User: I have a nanobody designed against a bacterial NifU C-terminal domain-containing protein, from the NIF system for FeS cluster assembly.

Target: MEPYDLLEACKKAISEYVEPSLQMDGGRIEVAGLDGKILQVRLLGTCGSCPSAVRAVLFGIEEELRKHLPEIDFVEAIP

Starting design: DVQLQASGGGSVQAGGSLRLSCVASQNLDDDYGMGWYRQVPGSQRERVALIRNGRTNYAGSVEGRFTISRDNAKNSIYLQMNNLKPEDSAVYYCRAQLLVPYWGQGTQVTVSS

A model of the two together, with the target as the first chain:
């Protein structure tokens, strides 16, 4: 098996399964890094400006990401 | 806004146990990620254990020895620390985070050989 890079797998999954829905609502997401099994992201655009929207978006992202990458434990927003 | 108060630290011999507690100043729902970090002087804080919506994450160095739990009725999380080792000695901080992290004051854990 070629070297597995969990961060790159997360970036691909975000791009393929998460970003299209966010962009339809005017949101953007930036992968900031990976801390073990915790993916760190920045939420930008309309999804980054309202705390209650950020909450719903963040947990939707986490749920979708875990469908494709079950080894990820959490997704955390950073500024 | 959210205040966290950690307690339960102390000195124990290697192989011993301690239970840390952290009480939040207000009711935090399960969407808040809560957990424990620890810090030795001269190093950065290191993640020890996290809990959110019933799902847990542990640092590899503590897995199997430490257990995080949450009691929403008491606005509290706990860290049960078993089979303690000298390298577990640190100041332990609790954290609560939905978007912005809130930190407690810290409680000292000292494990002697």
């Amino acid at each position: 098996m070629e070297p597995y890079d969990l961060l790159e797998a997360c970036k691909k999954a975000i791009s393929e399964y998460v970003e299209p829905s966010l962009q339809m609502d005017g949101g953007r997401i930036e992968v900031a890094g990976l801390d073990g099994k915790i993916l760190q992201v920045r939420l930008l655009g309309t999804c980054g400006s309202c705390p209650s929207a950020v909450r719903a978006v963040l947990f939707g992202i986490e749920e979708e990401l875990r469908k494709h990458l079950p080894e990820i434990d959490f997704v955390e927003a950073i500024p | 806004d959210v205040q966290l108060q950690a307690s339960g630290g102390g000195s124990v011999q290697a192989g011993g146990s301690l239970r840390l507690s952290c009480v939040a100043s207000q009711n935090l729902d399960d969407d808040y990620g809560m957990g424990w970090y620890r810090q030795v002087p001269g190093s950065q804080r290191e993640r020890v254990a996290l809990i959110r919506n019933g799902r847990t994450n542990y640092a590899g160095s503590v897995e199997g020895r430490f257990t995080i739990s949450r009691d929403n009725a008491k606005n509290s999380i706990y860290l049960q620390m078993n089979n303690l080792k000298p390298e577990d000695s640190a100041v332990y901080y609790c954290r609560a985070q939905l978007l912005v992290p809130y930190w407690g004051q810290g409680t000292q854990v000292t494990v002697s050989s």

How does it sit?

Model: Every structure and outcome here is computed, and none of these binders has been made or measured. Numbering runs sequentially along each chain, not by an antibody scheme.

The binder covers a helical face and the neighboring strands. On the helical side, its D29 and D31 form salt bridges with target R55, while L98 lies against target R55 and F59, and L99 against V54. Binder R52 pairs with target E62, and binder R55 rests on target R66 and F74. On the strand side, binder L50 and N57 cover target I38 and F74, R47 pairs with D35, R95 pairs with E76, and Q97 hydrogen-bonds to the backbone of A77.

User: Take that as the baseline, replaced whenever a step outscores it. What does D31F do in CDR1?

Model: Predicted affinity falls sharply. Binder D31 packs against target R55 and F59 and pairs with the arginine's charge. Phenylalanine cannot form that salt bridge, a plausible cause, though the variant has no reliable pose to inspect.

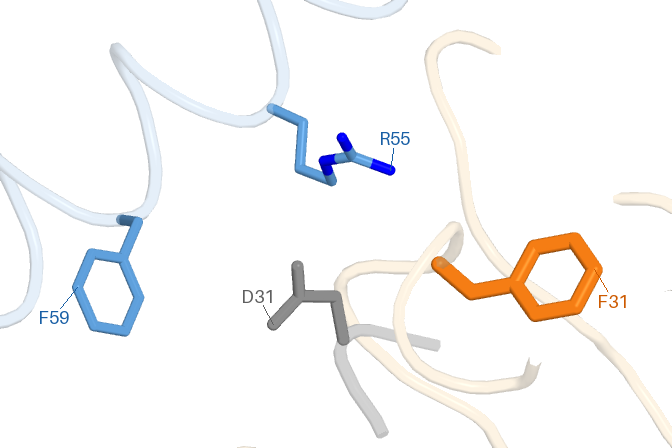
D31F beside target R55 and F59, with the old side chain in gray, the new one in orange and target residues in blue. Dashes in these pictures mark polar contacts in a single prediction; the text follows the consensus of the predictions, so the two can differ.

User: What about D31G, L50Q, R55D and L99F together?

Model: The combination scores far below the baseline and cannot be placed with confidence. It removes the binder's D31 salt bridge, puts a polar group against target I38 and F74, reverses the charge near target R66, and adds bulk beside target V54. Any of these could be responsible.

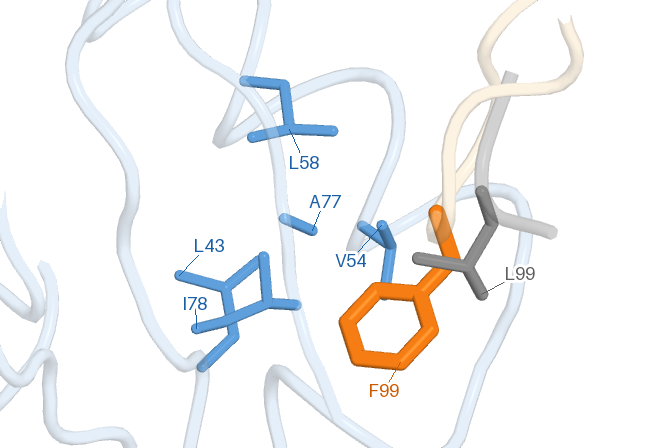
L99F with target L43, V54, L58, A77 and I78.

User: And Q97H, in CDR3?

Model: Predicted affinity rises. Histidine keeps glutamine's hydrogen bond to the backbone of target A77 and also packs against target E76. A flat ring probably covers this stretch of strand better than a flexible amide. H97 joins the baseline.

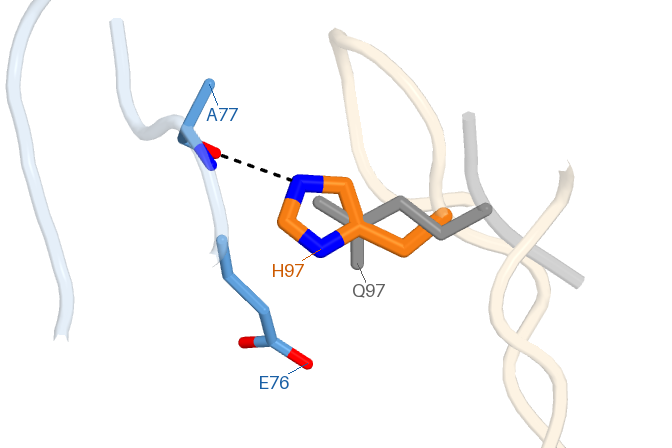
Q97H with target E76 and A77.

User: How does L50W fare in CDR2?

Model: It scores below the baseline, so leucine stays. Tryptophan touches the same target residues, I38 and F74, while binder R47 gains a salt bridge and H97 a hydrogen bond with target E76. Those look favorable, so the contacts don't explain the drop.

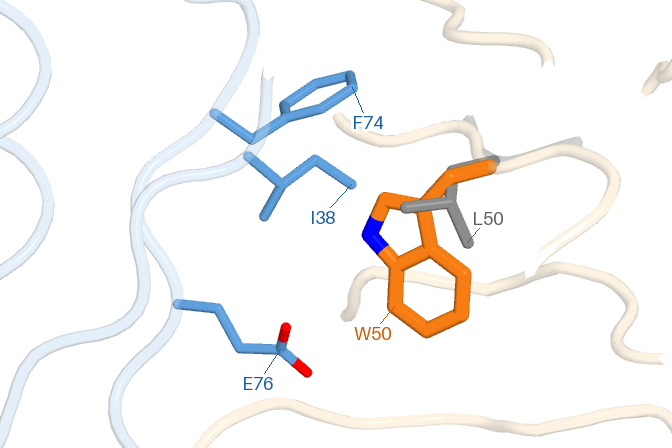
L50W with target I38, F74 and E76.

User: What happens with D31T?

Model: Predicted affinity falls. Threonine still packs against target R55 and F59, but offers the arginine a neutral hydrogen bond in place of a salt bridge. That suggests the charge itself matters here.

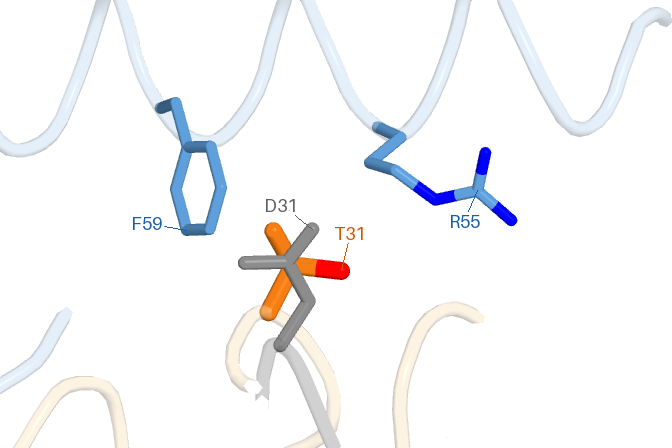
D31T with target R55 and F59.

User: And the nearby CDR1 mutation D29Y?

Model: This scores below the baseline. Tyrosine lies against target R55 where aspartate forms a salt bridge, and binder R52 loses its contact with target F59. A ring seems a poor substitute for an opposite charge beside this arginine.

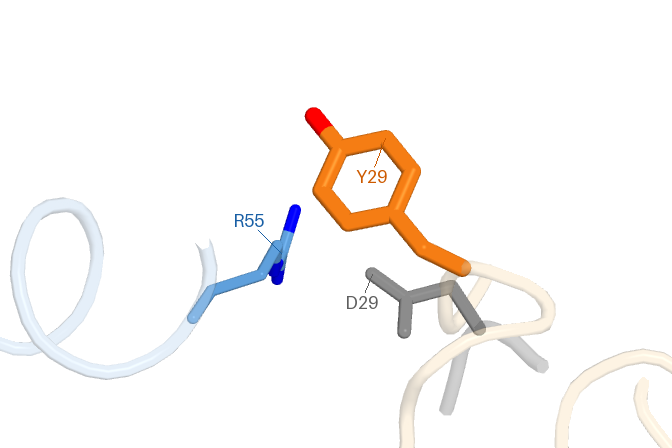
D29Y with target R55.

User: Suppose D31G, R52F, R55N and L99D come in one step.

Model: Predicted affinity falls steeply, and no dependable pose emerges. The mutations remove the salt bridges that the baseline makes from binder D31 to target R55, binder R52 to target E62, and binder R55 to target D73. They also put a charge where L99 meets the nonpolar target P51 and V54. Their separate costs are unknown.

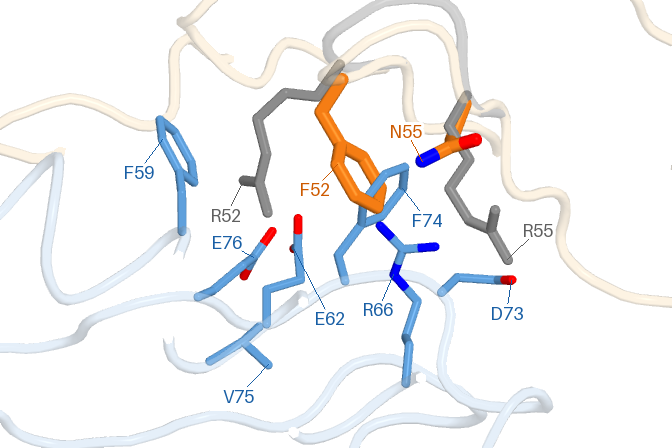
R52F and R55N, laid onto the earlier design's pose, with target F59, E62, R66, D73 and F74.

User: What does R52I do alone, in CDR2?

Model: It scores far below the baseline, with its placement uncertain. Binder R52 packs against target F59 and F74, pairs with E62 and hydrogen-bonds to the backbone of V75. Isoleucine is hydrophobic but short and branched, so it probably lacks both the reach and the polar tip this site needs.

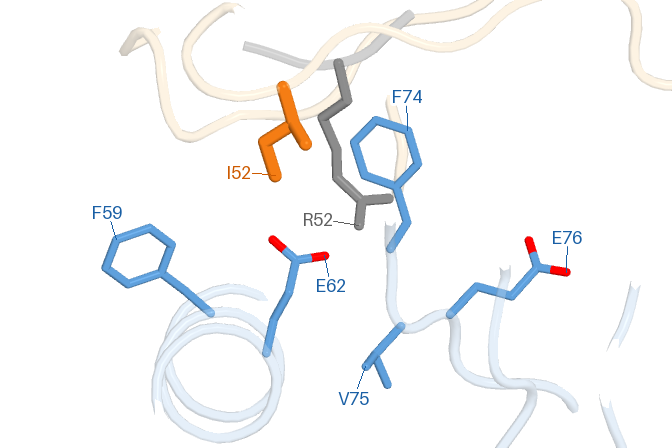
R52I with target F59, E62, F74, V75 and E76.

User: How about R95W, in CDR3?

Model: There is a large fall in predicted affinity, and the pose becomes unreliable. Binder R95 forms a salt bridge with target E76, which tryptophan cannot replace. The lost charge, the bulky ring or both could be the cause.

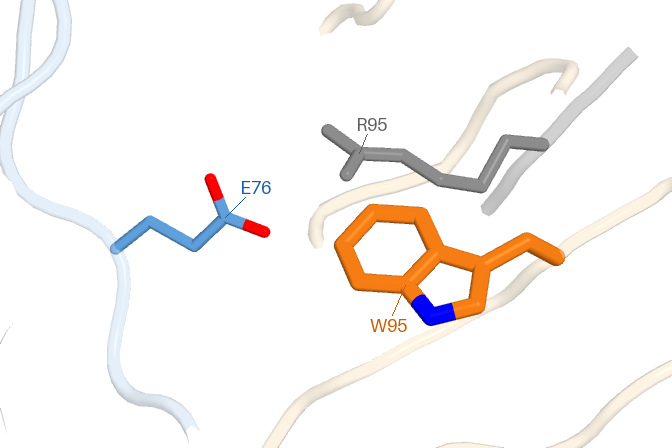
R95W with target E76.

User: And L99Y, further along that loop?

Model: It scores about level with the baseline, which keeps L99. Leucine touches target P51 and V54. Tyrosine keeps V54, trades P51 for P79 and hydrogen-bonds to the backbone of target G48. The site seems to have room for a ring, with gains and losses roughly canceling.

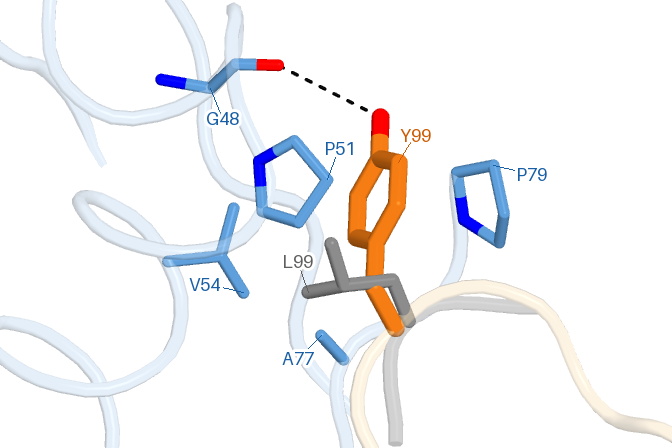
L99Y with target G48, P51, V54 and P79.

User: What comes of D31Y?

Model: Predicted affinity falls. Tyrosine packs against target R55 and F59 without the salt bridge, and binder R52 loses touch with F59. As with threonine and phenylalanine, the missing charge is the likely cost, though the contacts don't show why phenylalanine fares so much worse.

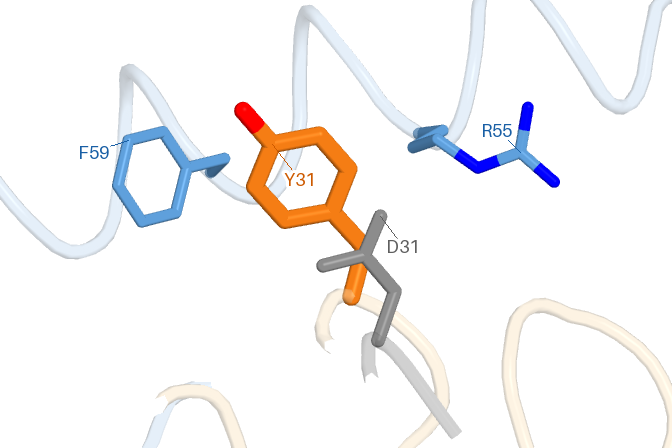
D31Y with target R55 and F59.

User: What about combining D29G, R52F, R55K and R95Y?

Model: That variant scores far below the baseline and has no trustworthy pose. Lysine preserves the charge at binder position 55, but the other mutations give up salt bridges to target R55, E62 and E76. This fits the earlier single mutations at 29, 52 and 95, and says little about lysine itself.

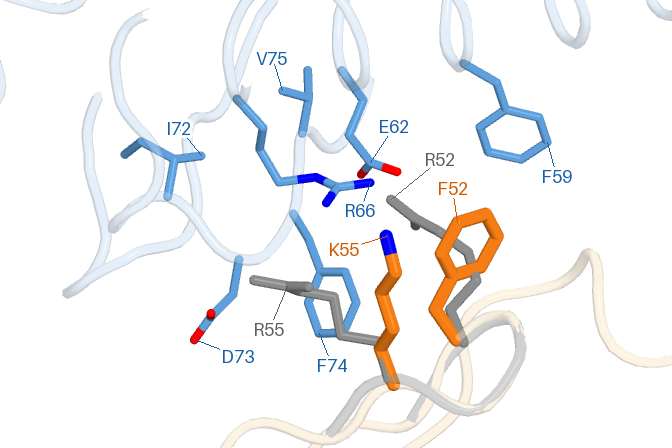
R52F and R55K, laid onto the earlier design's pose, with target F59, E62, R66, D73 and F74.

User: And L50W with N53R, N57Y and L98I?

Model: Together they score above the baseline, and all four are carried forward. Binder Y57 gives up asparagine's contact and hydrogen bond with target D73, but spreads onto G36 and K37 while keeping I38 and F74. W50 touches target F74 but loses I38, and I98 reaches target F59 as well as R55. Position 53 makes no lasting contact before or after.

Elsewhere, binder R47 and H97 gain polar bonds to target E76, D31 stops packing against target R55, and R52 loses its bond to the V75 backbone. Broader nonpolar coverage may explain the gain, but no single mutation can take the credit. Since L50W alone lowers predicted affinity, the others either outweigh it or change how it fits.

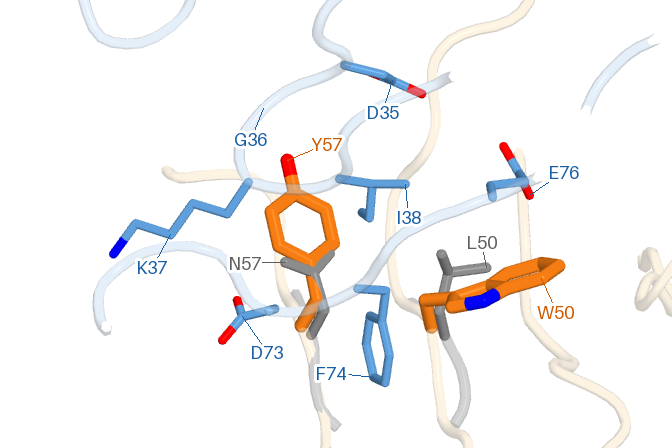
N57Y and L50W with target G36, K37, I38, D73, F74 and E76.

User: What does H97Y do on that baseline?

Model: Predicted affinity rises, and Y97 is kept. Tyrosine loses histidine's hydrogen bond to target E76 but still packs against it and bonds to the A77 backbone. Binder W50 regains target I38, while the salt bridges from binder R55 to target D73 and binder R95 to target E76 disappear. The larger ring may seat the interface better, though this mixed exchange doesn't settle the reason.

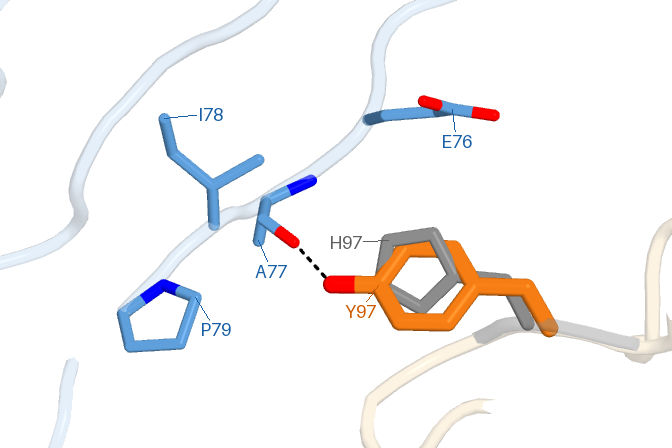
H97Y with target E76, A77, I78 and P79.

User: How does R55Q fare in the binder's CDR2?

Model: It scores far below the baseline, and no convincing pose is found. Binder R55 sits near the like charge of target R66, which might seem worth relieving. But it now also pairs with target E62, and it packs against R66, D73 and F74. Losing that salt bridge and some reach probably outweighs any relief.

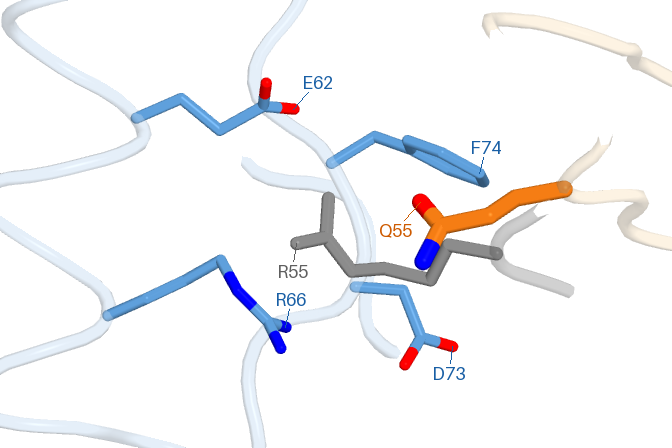
R55Q with target E62, R66, D73 and F74.

User: And D31R?

Model: Predicted affinity falls a long way, leaving the pose in doubt. Binder D31 pairs with target R55 and touches F59. Arginine would replace that attraction with repulsion, consistent with this position's apparent need for a negative charge.

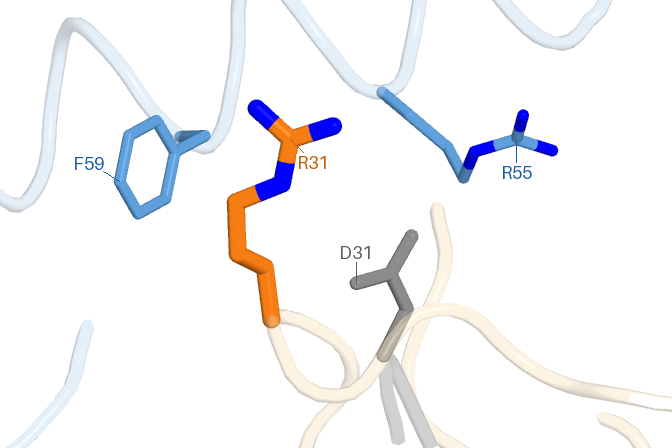
D31R with target R55 and F59.

User: Which design comes out best overall?

Model: The baseline reached with H97Y, carrying L50W, N53R, N57Y, Q97Y and L98I relative to the start. It scores far above the starting design, and its interface is predicted with confidence.

Final design: DVQLQASGGGSVQAGGSLRLSCVASQNLDDDYGMGWYRQVPGSQRERVAWIRRGRTYYAGSVEGRFTISRDNAKNSIYLQMNNLKPEDSAVYYCRAYILVPYWGQGTQVTVSS

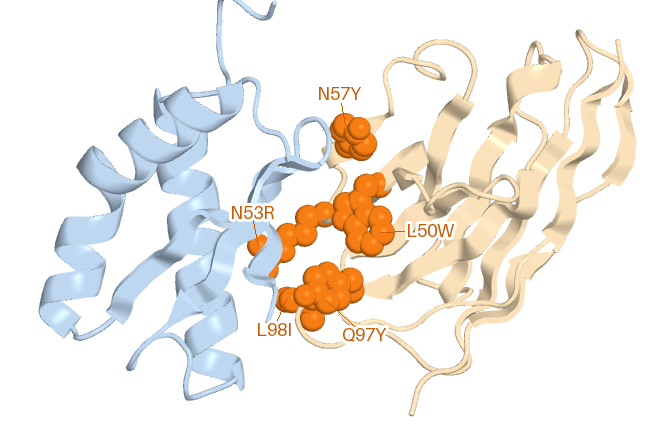
The whole final complex, with the target in pale blue, the binder in pale orange and side chains that differ from the start as orange spheres.

User: So what does this target want from a binder?

Model: The predictions favor matched charges on the helical face. Aspartates at binder 29 and 31 meet target R55, and arginines at binder 52 and 55 meet target E62 while their long side chains lie against F74.

Along the strands, they favor a ring at binder 97, tyrosine most of those tried, covering target E76 and keeping the backbone bond to A77. Binder W50 and Y57 cover target I38 and F74, and I98 lies against target R55 and F59, but these are supported only as a group with R53. Position 99 takes leucine or tyrosine beside target V54. Framework R47 pairs with target D35 and E76, though it is never varied.

The predictions argue against neutral or positive residues at binder 29 and 31, and against trading the arginines at 52 and 55 for shorter, uncharged side chains. They also disfavor tryptophan at 95, even though the arginine's salt bridge there is absent from the final model. Extra packing does not appear to repay the loss of the charge pairs with target R55 and E62.